Side-chain swaps in a nanobody against a Lactobacillales hypothetical protein

The target was a hypothetical protein from Lactobacillales, possibly a single domain of it.

Target sequence: MFVIKKDLMKLGFSSWQAMMLVKQAKAKLASQGLTWYESKGLGRVPLETVEEILGVKIDEADLMGEEVVEHA

Starting nanobody, numbered sequentially along the chain: EVQLVESGGGVVQPGGSLRLSCAASGFTISDYNMYWYRQAAGIERELIASILYTGAKLYVDSVKGRFTISRDNSENTMYLQMNSLRAEDTGLYYCAKDHGRDVNYPKGLPENMGVWGQGTLVTVSS

All structures and binding outcomes here came from computed predictions, and none was measured.

1. Per the model, L58F+Y59F+D102Y lowered affinity for the target relative to the starting design. In the binder's CDR2, L58 had rested against target V56 and I58, and Y59 had shared a backbone hydrogen bond with target K57. In CDR3, D102 had only grazed target S14 and Q17. The variant could not be placed reliably, so no single swap could be blamed, and the start remained the running best.

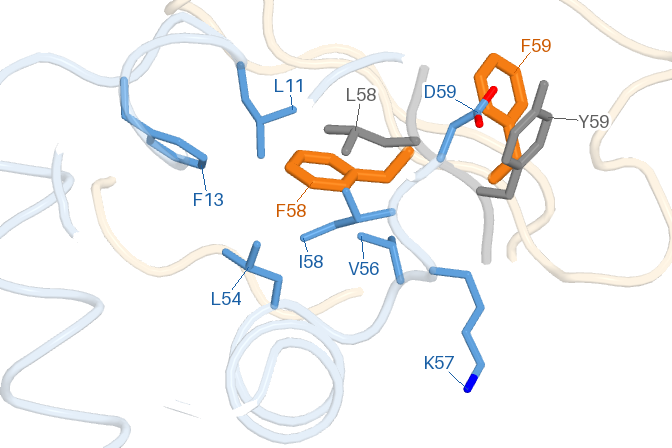
L58F+Y59F beside target V56, K57 and I58, with old side chains gray, new ones orange and target residues blue. Only one of the repeated predictions is pictured each time, with dashes for its possible hydrogen bonds; a bond that most other predictions lack is treated as absent in the text.

2. Once K57N+L58D was made, the predicted interaction with the target was undermined. Binder K57 had formed a backbone hydrogen bond with target D59 and a salt bridge with target D62. No dependable pose emerged, but removing a positive charge near these acids while putting a carboxylate against nonpolar target V56 and I58 was plausibly a poor match.

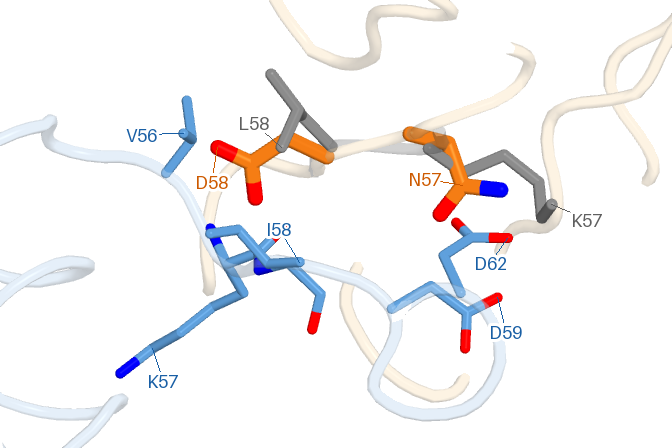
K57N+L58D, overlaid on the earlier pose, near target V56, I58, D59 and D62.

3. Following Y53H+T54V, the binder was expected to bind less tightly. In CDR2, Y53 had lain against target G12, while T54 had touched target L11 and hydrogen-bonded to its backbone. Valine resembles threonine in shape but lacks the hydroxyl, so losing that bond may have mattered, although the variant's placement was too uncertain to tell.

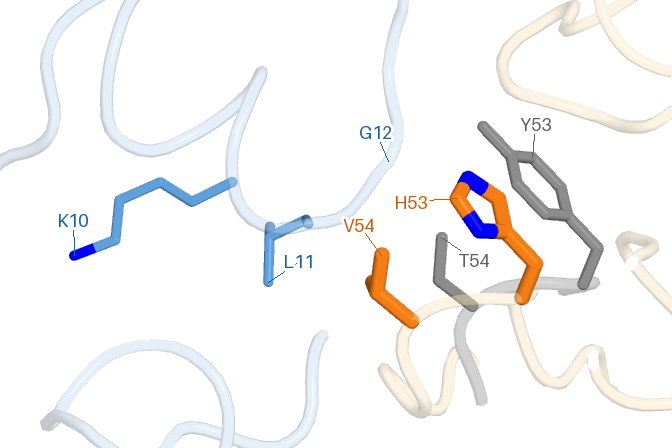
Y53H+T54V beside target K10, L11 and G12.

4. In our computational screen, T54W+G55R was predicted to weaken binding. Binder T54 had sat against target L11, and its CDR2 neighbor G55 had just brushed target D62. Arginine could in principle pair with that aspartate, but no convincing complex formed. Two bulky side chains may have crowded the turn, which also lost its threonine hydroxyl and flexible glycine.

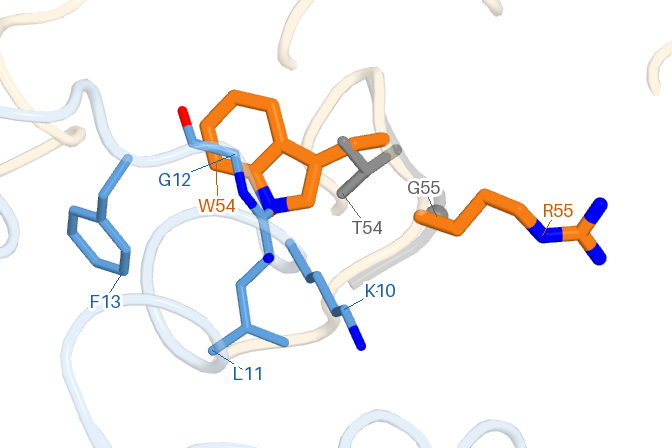
T54W+G55R, overlaid on the earlier pose, near target L11, G12 and F13.

5. Relative to the running best, Y53L+A56L+K57S seemed to disfavor complex formation in the model. These CDR2 positions had contacted target G12, L11 and D59, respectively, and binder K57 had also paired with target D62. The new arrangement was unresolved. Losing the ring, crowding target L11 and removing the charge were all possible costs.

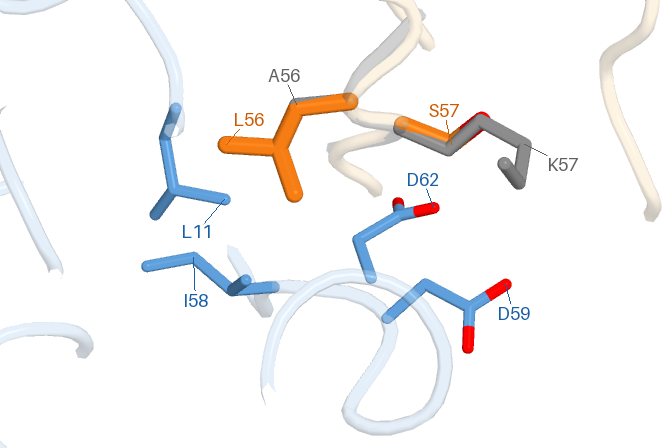
A56L+K57S, overlaid on the earlier pose, near target L11, D59 and D62.

6. With K57A+L58V in place, computed binding was weaker than for the running best. Both swaps shortened CDR2 side chains: alanine could not form the salt bridge to target D62, and valine had less reach toward target V56 and I58. Without a trustworthy pose, their separate effects stayed unknown. The starting design was kept.

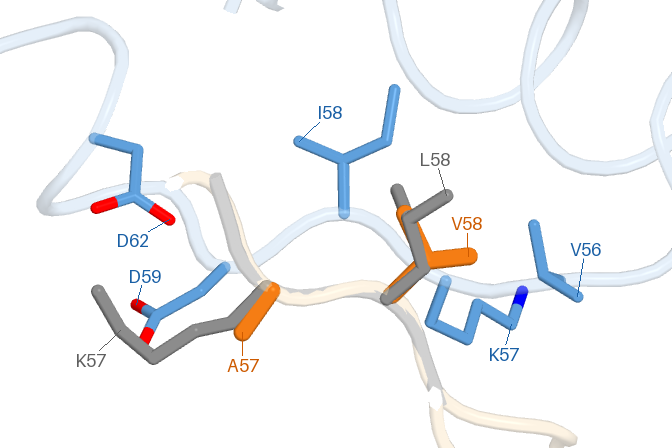
K57A+L58V, overlaid on the earlier pose, near target V56, I58 and D62.

7. Per the model, L58F+N104Y boosted affinity for the target. Binder F58 kept leucine's contacts with target V56 and I58 and also reached target L11 and F13. In CDR3, N104 had lacked a steady partner, whereas Y104 made a backbone hydrogen bond to target Q17, which binder V103 now also leaned against. Wider nonpolar coverage, a better seated loop or both may have helped. This design became the running best.

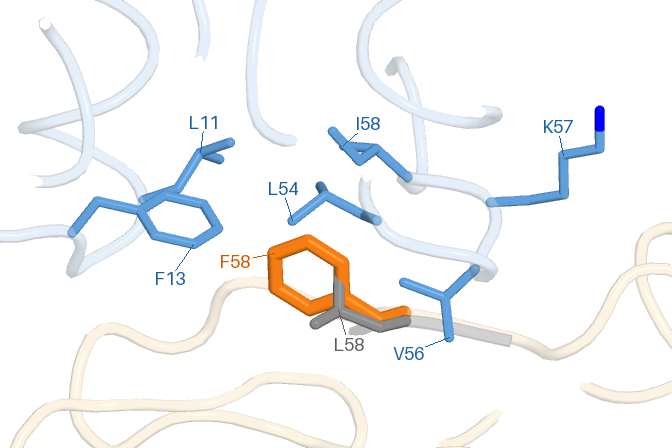
L58F among target L11, F13, V56 and I58.

8. Once N33S+F58L+K107F was made, the modelled interaction was undermined. In CDR3, K107 had only skimmed target L54, G55 and V56, while F107 settled against target F13, L54 and V56. However, binder L58 no longer reached target L11 and F13, and binder K57 lost its packing with target D59 and its salt bridge to target D62. These losses may have outweighed the gains. CDR1 position 33 had no steady contact before or after. The swaps were dropped.

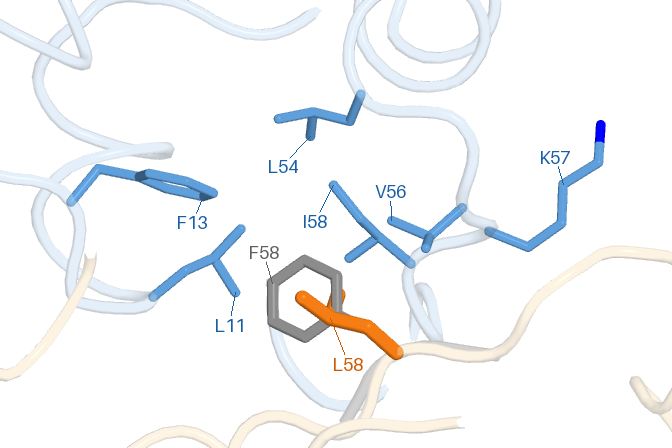
F58L among target L11, F13, V56 and I58.

9. Following V103P+K107F, the binder was predicted to bind less tightly, though with some doubt. Binder P103 traded valine's packing against target Q17 for a backbone hydrogen bond to it, and met target F13. Binder F107 contacted target F13 and V56, and binder Y105 reached target L54. These contacts did not explain the probable decline, and the seventh design remained the running best.

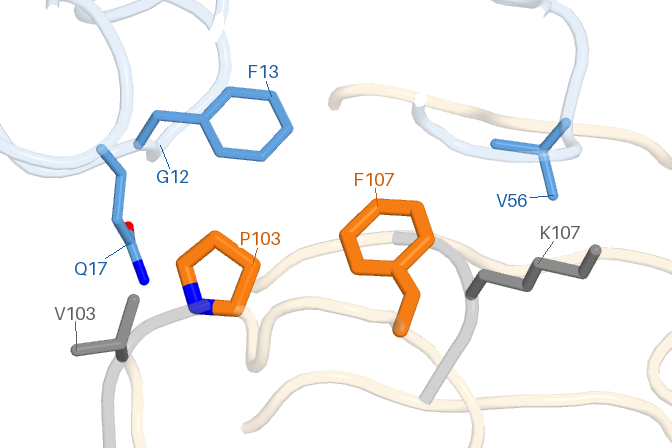
V103P+K107F near target F13, Q17 and V56, with the old binder overlaid on the new pose.

10. In our computational screen, V103D+K107F was predicted to weaken binding greatly. Binder V103 had rested against target Q17, and the variant had no reliable placement. It differed from the ninth design only in having aspartate rather than proline at 103, which suggested that a negative charge suited this part of CDR3 less well than a compact nonpolar residue.

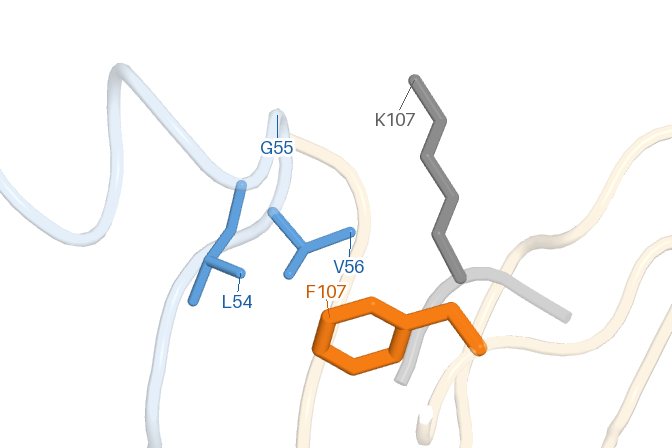
K107F beside target L54, G55 and V56.

11. Relative to the running best, V103P+K107Y seemed to strongly disfavor complex formation in the model. No credible pose was found. Only a hydroxyl on the ring at binder position 107 separated this design from the ninth, where phenylalanine had met target F13 and V56. A polar group may have been hard to accommodate on that nonpolar surface. The seventh design was again retained.

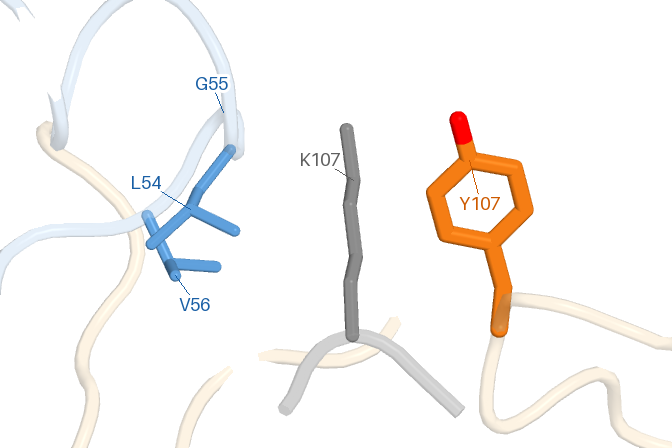
K107Y, overlaid on the earlier pose, near target L54, G55 and V56.

12. With F58L+V103P+K107F in place, predicted binding was stronger than for the running best. The pose shifted: binder P103 lay against target S14 and Q17, with a backbone hydrogen bond to the serine, and binder F107 covered target F13 and L54. Binder L58 withdrew from target L11 and F13, but binder L52 picked up both. Binder N33 bonded to the backbone of target G12, while binder K57 lost its contacts with target D59 and its salt bridge. Only F58L distinguished this design from the ninth, so leucine was preferred alongside this CDR3, perhaps because it allowed the shift. All three swaps were carried forward.

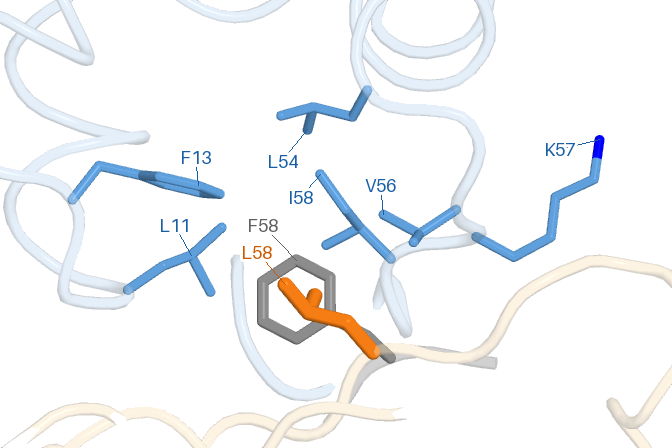
F58L near target L11, F13, L54, V56 and I58.

13. Per the model, T54S+Y59W lowered affinity for the target. Binder S54 preserved threonine's hydrogen bond and packing with target L11. Binder W59 kept the backbone bond to target K57 and added packing against target K57 and D59. Meanwhile, binder framework residues D61 and K64 stopped packing against target K57, and binder P103 against target Q17. The large indole may have displaced useful contacts, but neither swap was tested alone, and neither was kept.

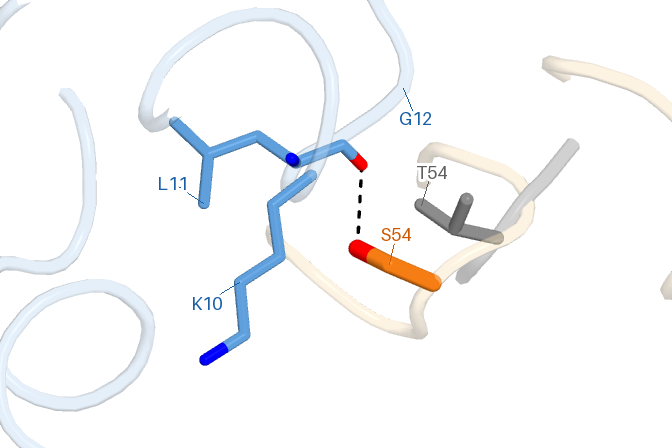
T54S beside target K10, L11 and G12.

14. Once N33S+Y104D was made, the predicted interaction was strengthened. Binder S33 gave up the hydrogen bond to target G12, and binder D104 lay against target W16, as tyrosine had in the running best. Elsewhere, binder K57 regained its backbone bond with target D59, binder T54 reached target G12 and binder F107 reached target V56, although binder L52 left target L11. Contacts at the swapped positions did not explain the gain, which may have come from this wider settling. The design became the running best.

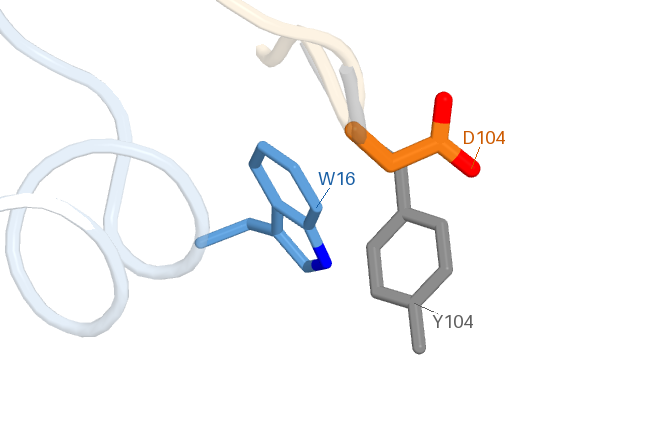
Y104D beside target W16.

15. Following L52I+L58F, the binder was expected to bind far less tightly. In CDR2, L52 had covered target G12 and F13, and L58 had covered target V56 and I58. The variant could not be positioned with confidence and was discarded. Phenylalanine at 58 may again have suited the P103 and F107 loop poorly, though isoleucine's branching near the backbone could also have disturbed the fit.

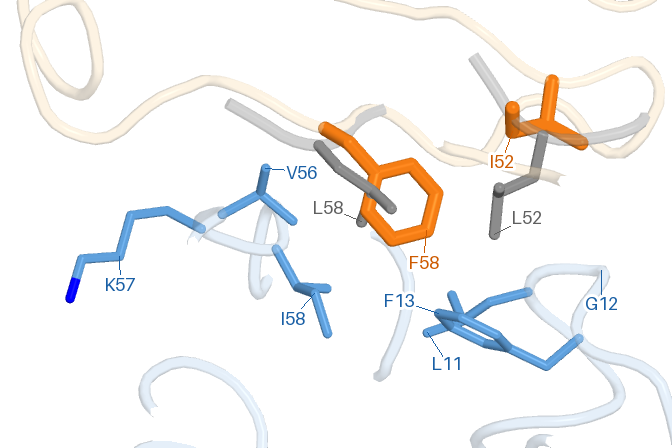
L52I+L58F near target G12, F13, V56 and I58.

16. In our computational screen, L58E+F107N was predicted to weaken binding sharply. Together, binder L58 and F107 had covered a nonpolar patch formed by target F13, L54, V56 and I58. No reliable complex remained, plausibly because glutamate and asparagine are costly to bury without polar partners. The running best stayed unchanged.

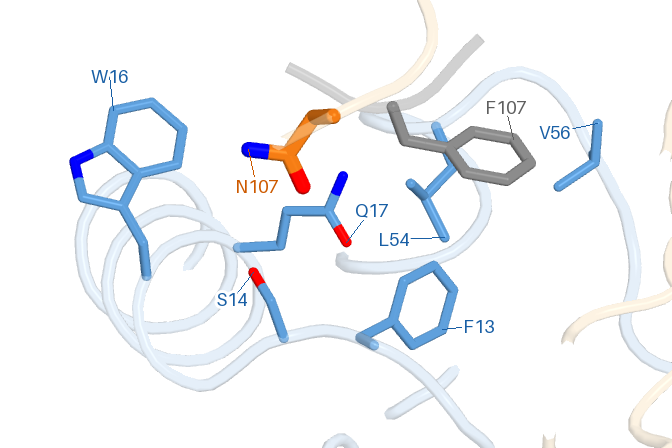
F107N, overlaid on the earlier pose, near target F13, L54 and V56.

The fourteenth design was the best overall, differing from the start by N33S+V103P+N104D+K107F. Its predicted binding was far better than that of the start, and its interface was modelled with moderate confidence.

Final sequence: EVQLVESGGGVVQPGGSLRLSCAASGFTISDYSMYWYRQAAGIERELIASILYTGAKLYVDSVKGRFTISRDNSENTMYLQMNSLRAEDTGLYYCAKDHGRDPDYPFGLPENMGVWGQGTLVTVSS

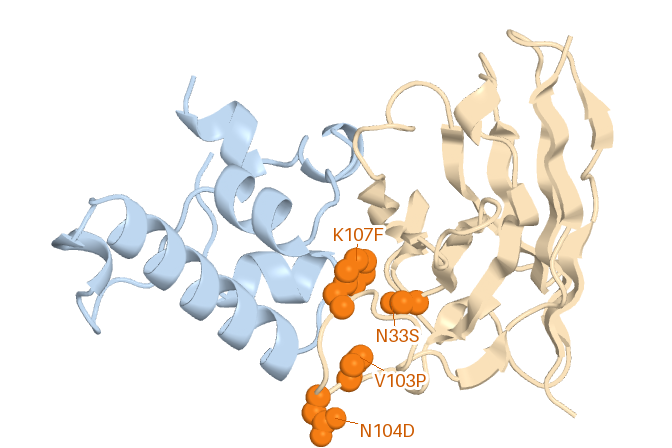
The final complex, with the target pale blue, the binder pale orange and the side chains that differ from the start as orange spheres.

The predictions favored a binder that covered target F13, L54, V56 and I58 with nonpolar side chains: leucine at binder positions 52 and 58 and phenylalanine at 107. These choices depended on context. Binder F58 belonged to an improved design while V103 and K107 were present, but L58 did better alongside P103 and F107. In the favored CDR3, proline at 103 met target S14 and Q17, while D104 and P106 lay against target W16, so position 104 did not need an aromatic ring.

The predictions also favored keeping the original CDR2. Binder Y53, T54 and a small A56 fitted around target L11 and G12, and the backbones of binder K57 and Y59 paired with target D59 and K57, respectively. From the framework, D61 and K64 flanked target K57, and K64 formed a salt bridge with target E60. Disfavored designs carried acids at binder position 58 or 103, tyrosine or asparagine at 107, added bulk at 54 to 56, or shorter replacements for binder K57. Most of these came paired with other swaps, so the clearest predicted warnings were against aspartate at 103 and tyrosine at 107.